Mutating a minibinder against a CdiI immunity protein

The target was a CdiI immunity protein domain-containing protein, and the sequence used may represent just one domain of it.

Target sequence: MSLTNQQVTAHEFLKELYDDDYFPDHVLDKGKAILLRLCERIEAERPADLAALYALTEAATEEFNDLEAEFEAAGSEIETVARETISEDFWFVASAYGFADADPEELVAAREW

The site was a largely acidic surface of helices and loops. Its glutamates included Glu68, Glu72, Glu77, Glu84, Glu88 and Glu105, among which lay the basic Arg83 and the nonpolar rings of Trp91 and Pro104. The binder, a 66-residue miniprotein, faced this surface with its second and third helices.

Starting binder sequence: LALLRAQLAANQALLAMMEASGEASAMEVGKVKMTILKLKFRIDEATGKSPSAIRRAARSEQEQNQ

Structure prediction before any mutation:
Amino acid sequence: MSLTNQQVTAHEFLKELYDDDYFPDHVLDKGKAILLRLCERIEAERPADLAALYALTEAATEEFNDLEAEFEAAGSEIETVARETISEDFWFVASAYGFADADPEELVAAREW
Amino acid sequence: LALLRAQLAANQALLAMMEASGEASAMEVGKVKMTILKLKFRIDEATGKSPSAIRRAARSEQEQNQ
Repeated sequence: MSLTNQQVTAHEFLKELYDDDYFPDHVLDKGKAILLRLCERIEAERPADLAALYALTEAATEEFNDLEAEFEAAGSEIETVARETISEDFWFVASAYGFADADPEELVAAREW
Repeated sequence: LALLRAQLAANQALLAMMEASGEASAMEVGKVKMTILKLKFRIDEATGKSPSAIRRAARSEQEQNQ
């Protein structure tokens, strides 16, 4: 990873889910990778406004849509605790890159979870 | 459920006051918006409207129709 943002590199993504045996680590690793790739895209593309940011978070949210089936295959699911934790980390990413005015609902608006 | 709905209404009122005053930072406003979103998630779960609850209900309906 070549991320430069220290808040992001120090952050424990999906920590509460890793702390819960209900969520399999191998699927969580994929979820963490989605969020880290979102960070890499933000650093590379430098979105100029919220609309550009939301395009990036929409794509990342859609990757979590695809990941839902993997949670289910492992006997898990994106339920309310996971939904909250993932949404908080989306907002954390937006805030860490200077978009504290991003709307948490818009960041994950494309979710099917 | 009644408690969750009361908490949602209180946070929506707080958000409205923060936006009207213009004195709250973007970070403070965002924290309240996140709280509102999480309360909506909890209410959807309690009322059977969460995506996982909807998928579970749809699976049951298909099994009965087979």

All structures and binding effects here were computed rather than measured, and they may be mistaken. Each step mutated the best design so far, called the reference, and was compared with it.

The first step was A26L, in the binder's second helix, where Ala26 rested against the target's loop residues Ala100 and Asp101. The prediction showed no real change. Leucine touched the same residues, so its extra carbons apparently found nothing more to grip.

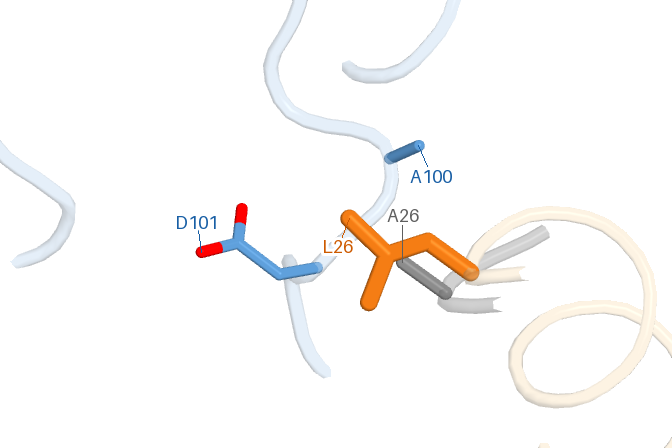
A26L beside the target's Ala100 and Asp101, with the old side chain gray, the new one orange and target residues blue. In every panel, a dashed line is a polar contact in that particular model; only those that persist from model to model count as bonds in the text.

The next mutation, F41I, replaced a second-helix ring that lay against the target's Arg83, Glu84, Ser87 and Arg111. The calculation favored neither version. Isoleucine gave up Ser87 and Arg111 but reached Thr80, while the binder's Glu45 and Ser52 made polar contacts with Arg83. These gains may have offset the losses.

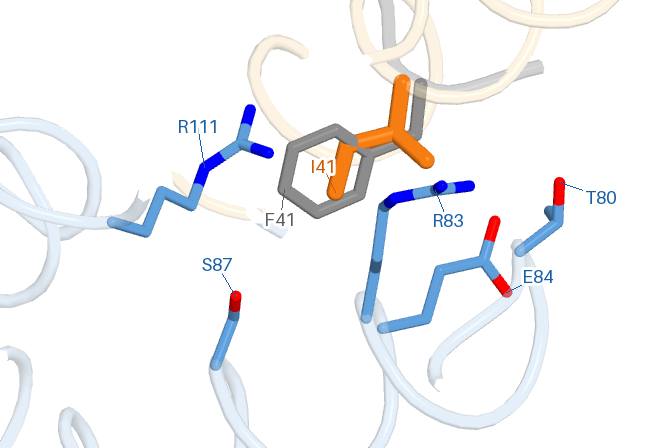
F41I among the target's Thr80, Arg83, Glu84, Ser87 and Arg111.

K40F and S52L were then made together. Lys40 had formed a salt bridge with the target's Glu105, while Ser52, in the third helix, only grazed the Glu77 to Glu79 loop and Arg83. The pair came out level in the prediction. Phe40 found no lasting partner, Leu52 settled against Glu77 and Glu79, and the binder's Arg55 lost its packing with Glu68. Either the changes cancelled or each mattered little.

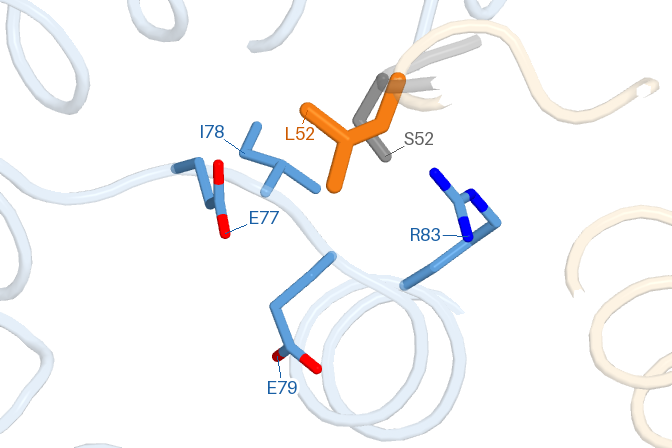
S52L near the target's Glu77, Ile78, Glu79 and Arg83.

L37F enlarged a second-helix residue that touched the target's Pro104 and Glu105. Predicted binding stayed about the same. The ring kept those neighbors and added Ser87 and Val108, so there seemed to be room for it, but no clear reward.

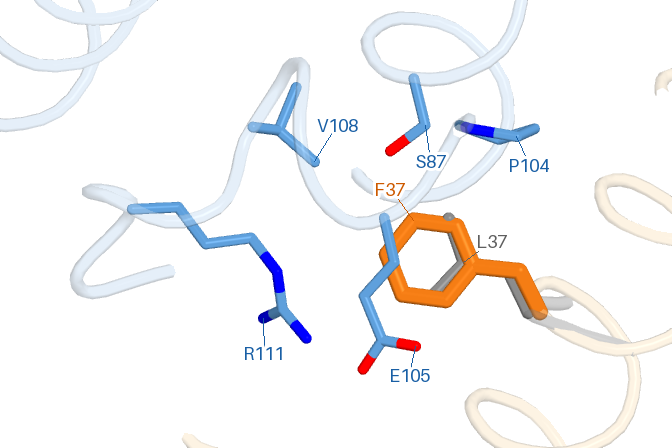
L37F with the target's Ser87, Pro104, Glu105 and Val108.

The following step combined G30L and K33P in the second helix. Gly30 had only brushed the target's Trp91 and Pro104, and Lys33 had leaned on Pro104. This pair was predicted to destabilize the complex. Leu30 reached Trp91 and Ala100, and Pro33 still met Pro104, but the binder's Ala26 lost Ala100 and Asp101. Proline lacks the amide hydrogen needed within a helix and may have distorted it, although crowding by leucine could also have been responsible.

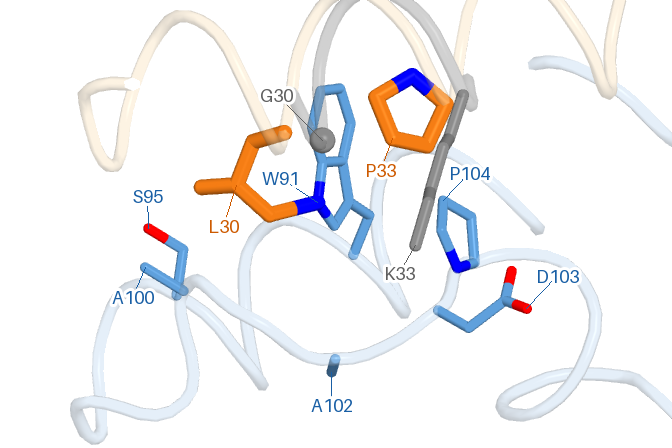
G30L and K33P near the target's Trp91, Ala100 and Pro104.

L37F was next paired with K38H. Leu37 had contacted the target's Pro104 and Glu105, while Lys38 lay along Glu84 and Glu88 and formed a salt bridge with the latter. The variant was neither superior nor inferior by the score. Phe37 again added Ser87 and Val108. His38 hydrogen-bonded to Ser87 and the backbone of Glu84, perhaps compensating for the lost bridge.

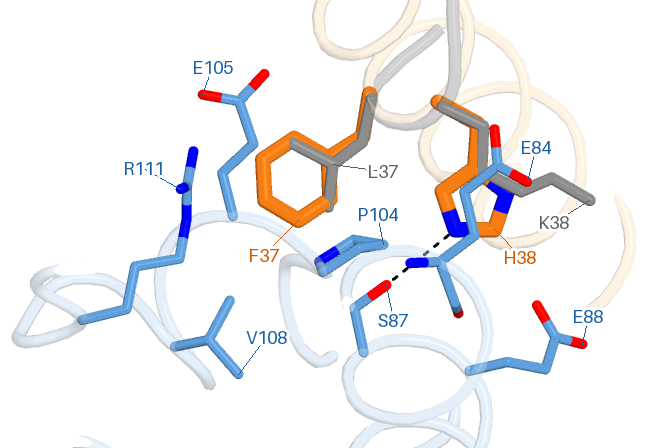
L37F and K38H with the target's Glu84, Ser87, Glu88, Pro104 and Val108.

K40R and F41W altered the binder's partner for Glu105 and its ring over Arg83, Glu84, Ser87 and Arg111. The design was expected to bind about as well as the reference. Both new side chains reproduced the old contacts, as conservative substitutions often do. Elsewhere, the binder's Arg42 moved against Glu84 and its Arg59 paired with Glu77, without evident benefit.

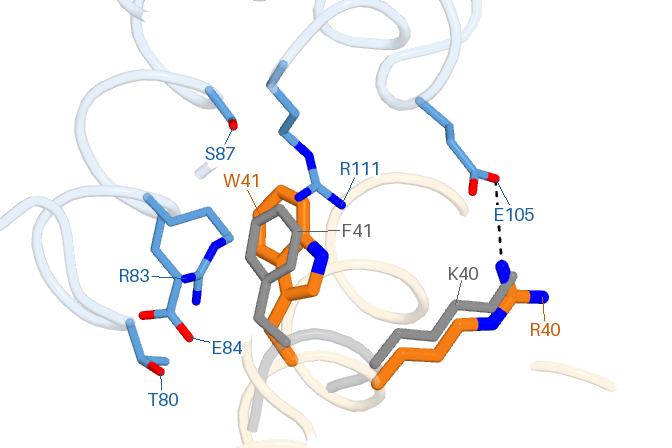
F41W and K40R with the target's Arg83, Glu84, Ser87, Glu105 and Arg111.

M27S shortened a second-helix side chain that rested on the target's Trp91. The calculation was indifferent to it. Serine scarcely reached Trp91 or Ala100, and the binder's Arg59 again bridged to Glu77. The methionine probably contributed little, unless that distant bridge masked its loss.

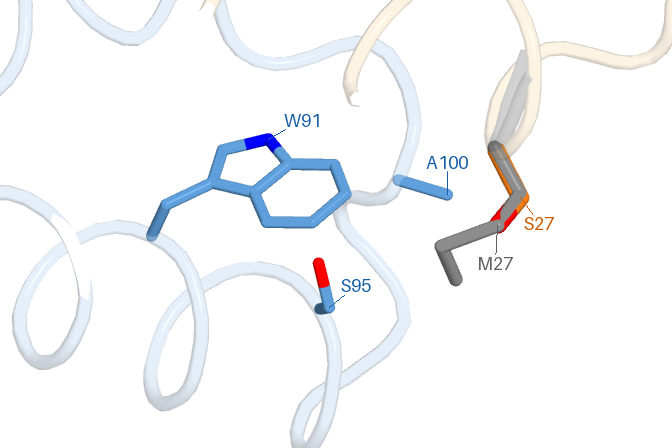
M27S near the target's Trp91, Ser95 and Ala100.

Then came K40Y with R42K, both in the second helix. Lys40 had paired with the target's Glu105, and Arg42 had touched Thr80 and paired with Glu84. The result was a tie in the prediction. Lys42 kept the Glu84 bridge but not Thr80, and Tyr40 made no persistent contact. As with phenylalanine earlier, the Glu105 bridge appeared dispensable.

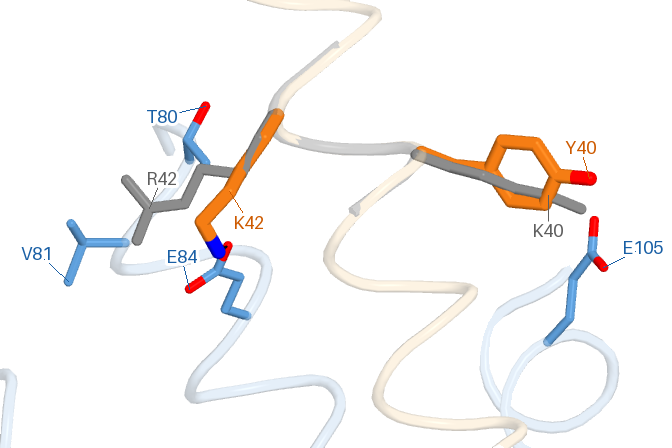
R42K and K40Y with the target's Thr80, Glu84 and Glu105.

K31R and S52D changed one residue in each contacting helix. Lys31 had lain against the target's Trp91, and Ser52 had skimmed the Glu77 to Glu79 loop and Arg83. The pair came out ahead in the prediction and became the reference. Arg31 stayed on Trp91, while Asp52 fitted against Glu77 and Glu79 and formed a salt bridge with Arg83. The binder's Glu45 also met Thr80. The new bridge plausibly outweighed the repulsion of Asp52 near Glu77 and Glu45 near Glu79, but arginine's flat guanidinium group also suits a tryptophan ring, and neither mutation was tested alone.

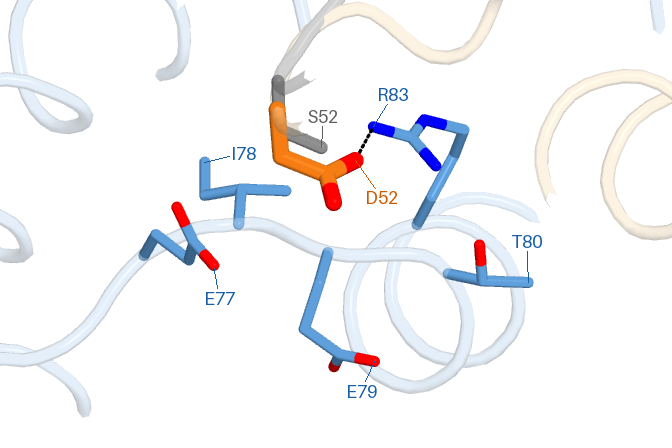
S52D among the target's Glu77, Glu79, Thr80 and Arg83.

M34F and R55M followed. Met34, in the second helix, had sat among the target's Ser87, Glu88, Trp91 and Pro104, while Arg55, in the third, bridged to Glu68 and Glu72. This variant was expected to be a weaker binder. Phe34 lost Trp91, Met55 hardly reached Glu72, and the binder's Lys38 parted from Glu88. Removing a positive charge from between glutamates was a likely cost, as was exchanging a flexible chain for a rigid ring, but the effects could not be separated.

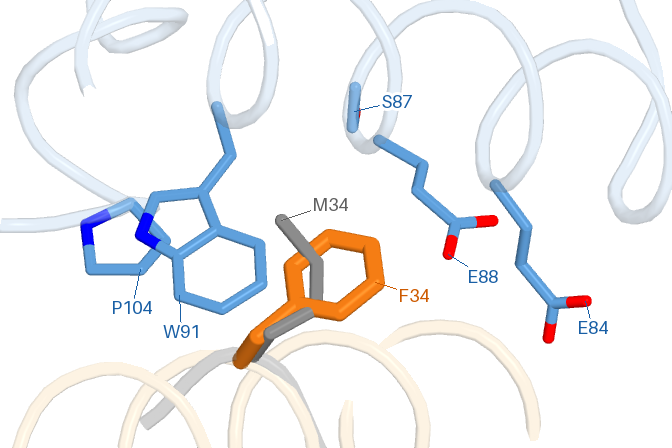
M34F among the target's Ser87, Glu88, Trp91 and Pro104.

K33R revisited the binder lysine that leaned on the target's Pro104. Predicted stability hardly moved. Arginine kept that contact and added a salt bridge with Asp103, while the binder's Arg55 hydrogen-bonded to the backbone of Glu112. Such polar contacts may barely repay the cost of displacing water.

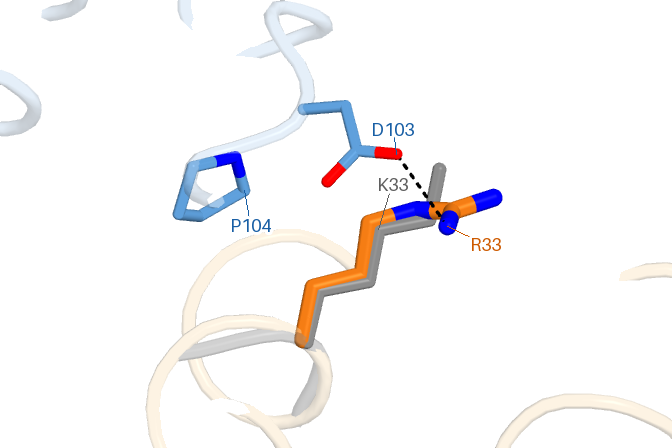
K33R beside the target's Asp103 and Pro104.

The next step joined M27L with D52V. Met27 had touched the target's Trp91, and Asp52 had contacted Glu77 and Glu79 while pairing with Arg83. The calculation disfavored the combination. Leu27 retained Trp91 and added Ala100, but Val52 made only glancing contacts and could not pair with Arg83. Since position 27 had tolerated even serine, valine was the likelier cause, both for the lost bridge and because it fits poorly in helices.

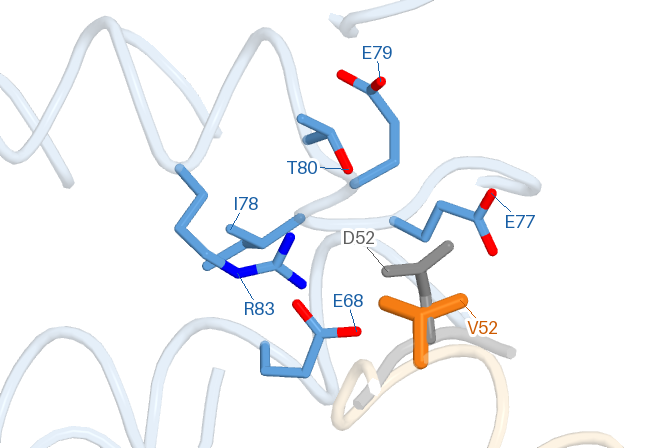
D52V near the target's Glu77, Ile78, Glu79 and Arg83.

K38I and R55K replaced the binder lysine lying along Glu84 and Glu88 and the arginine bridging to Glu68 and Glu72. The design drew level with the reference by the score. Ile38 touched only Glu84, and the binder's Asp52 slipped off Glu77. Lys55 lost Glu72 but kept the Glu68 bridge and hydrogen-bonded to the backbone of Glu112. Charge thus seemed optional at position 38, while lysine appeared an adequate substitute at 55.

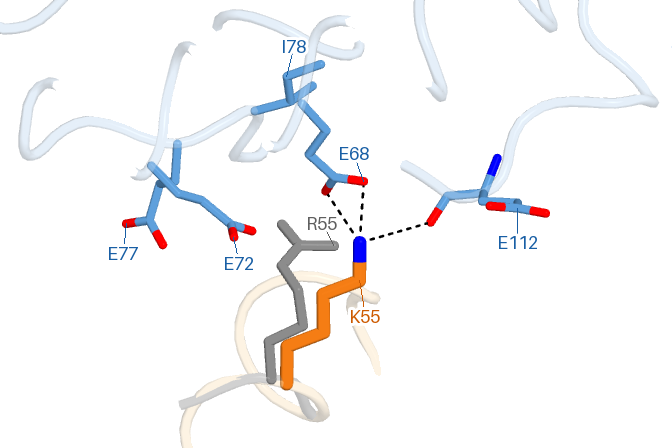
R55K with the target's Glu68, Glu72 and Glu112.

A57R changed a third-helix residue that had no regular contact with the target. It was predicted to stabilize the complex and was carried into the reference. Arg57 made no lasting contact either. The binder's Arg55 gained the hydrogen bond to the Glu112 backbone, but that bond had also accompanied K33R without benefit, so the contacts did not explain the result. Long-range attraction to the acidic target or a steadier helix were possibilities.

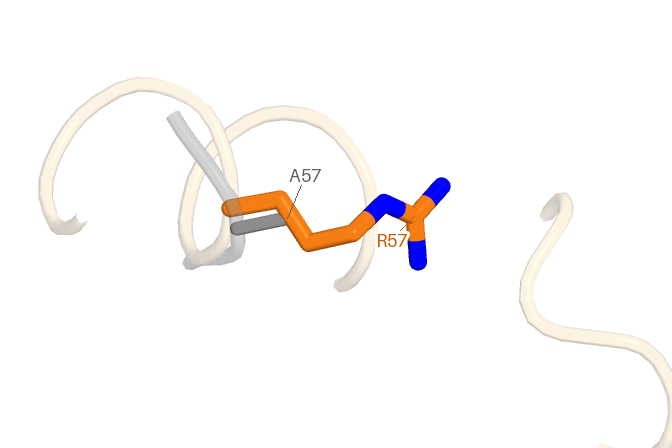
A57R, with no target residue close enough to be drawn.

F41Y and D52Y placed tyrosines at two binder positions that contacted the target's Arg83. Phe41 had also touched Glu84 and Arg111, and Asp52 had also touched Glu77 and Glu79. The variant came out far behind in the prediction. Tyr41 kept its neighbors and hydrogen-bonded to Ser87. Tyr52 lay against Glu72 and Glu77 with no bridge to Arg83, while the binder's Pro51 lost Arg83 and Arg55 lost its packing with Glu68. Position 41 had accepted isoleucine and tryptophan, so suspicion fell mainly on the bulky, uncharged Tyr52, though a penalty from the Tyr41 hydroxyl was not excluded.

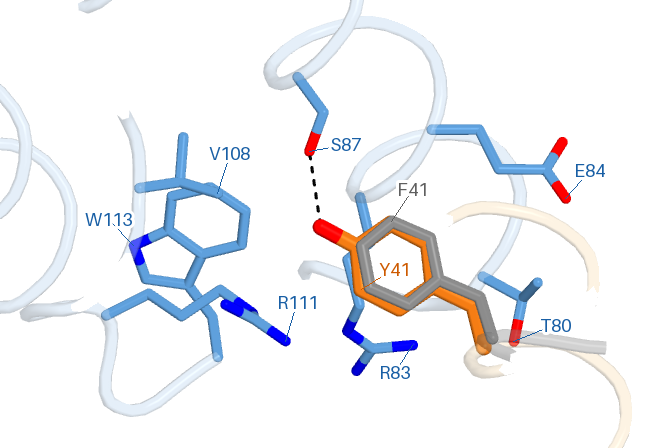
F41Y among the target's Arg83, Glu84, Ser87 and Arg111.

L37F was tried again on the updated reference, where Leu37 still met the target's Pro104 and Glu105. Expected affinity was essentially unchanged. The ring once more added Ser87 and Val108, suggesting that a wider contact need not be a stronger one.

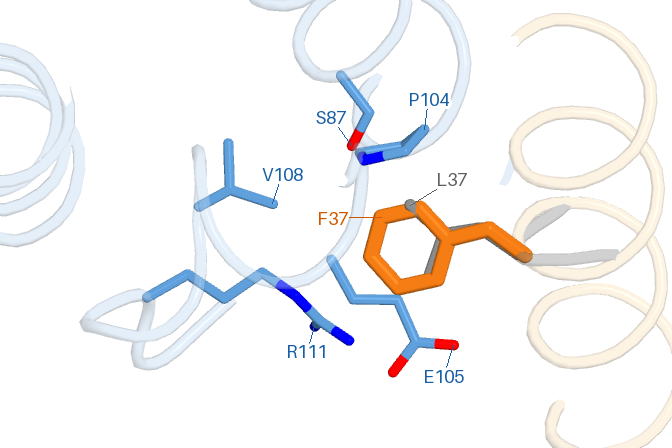
L37F with the target's Ser87, Pro104, Glu105 and Val108.

The best design overall therefore carried K31R, S52D and A57R, and it came out far ahead of the start in the prediction. In its confidently modelled interface, Arg31 also formed a salt bridge with the target's Glu88, and the binder's Arg56 and Arg59 paired with Glu77 and Glu72, respectively.

Final binder sequence: LALLRAQLAANQALLAMMEASGEASAMEVGRVKMTILKLKFRIDEATGKSPDAIRRRARSEQEQNQ

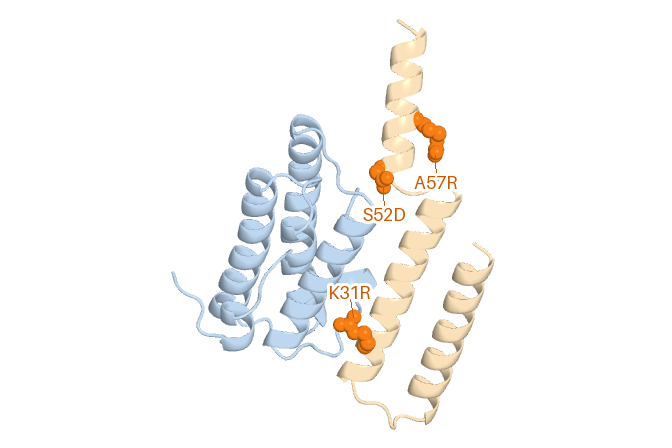
The whole final complex, with the target pale blue, the binder pale orange and the side chains that differ from the start as orange spheres.

For this target, the predictions favored a binder that answered the glutamates with positive charges and Arg83 with a small acidic residue. On the third helix, this meant aspartate at 52, arginine or lysine at 55 facing Glu68, and arginine at 57, outside the direct interface. On the second helix, the favored design had Arg31 and the flexible Met34 at the target's Trp91, a hydrophobic residue at 37 over Pro104, a large nonpolar one at 41 over Arg83 and Glu84, and a basic one at 42 beside Glu84. Binder positions 26, 27, 38 and 40 were permissive, and extra bulk at 26 or 37 earned nothing. The combinations to avoid, by the calculation, were Leu30 with Pro33, Phe34 with Met55, Leu27 with Val52 and, above all, Tyr41 with Tyr52. Their likeliest faults were a disrupted helix and the loss of the charged residues at 52 and 55.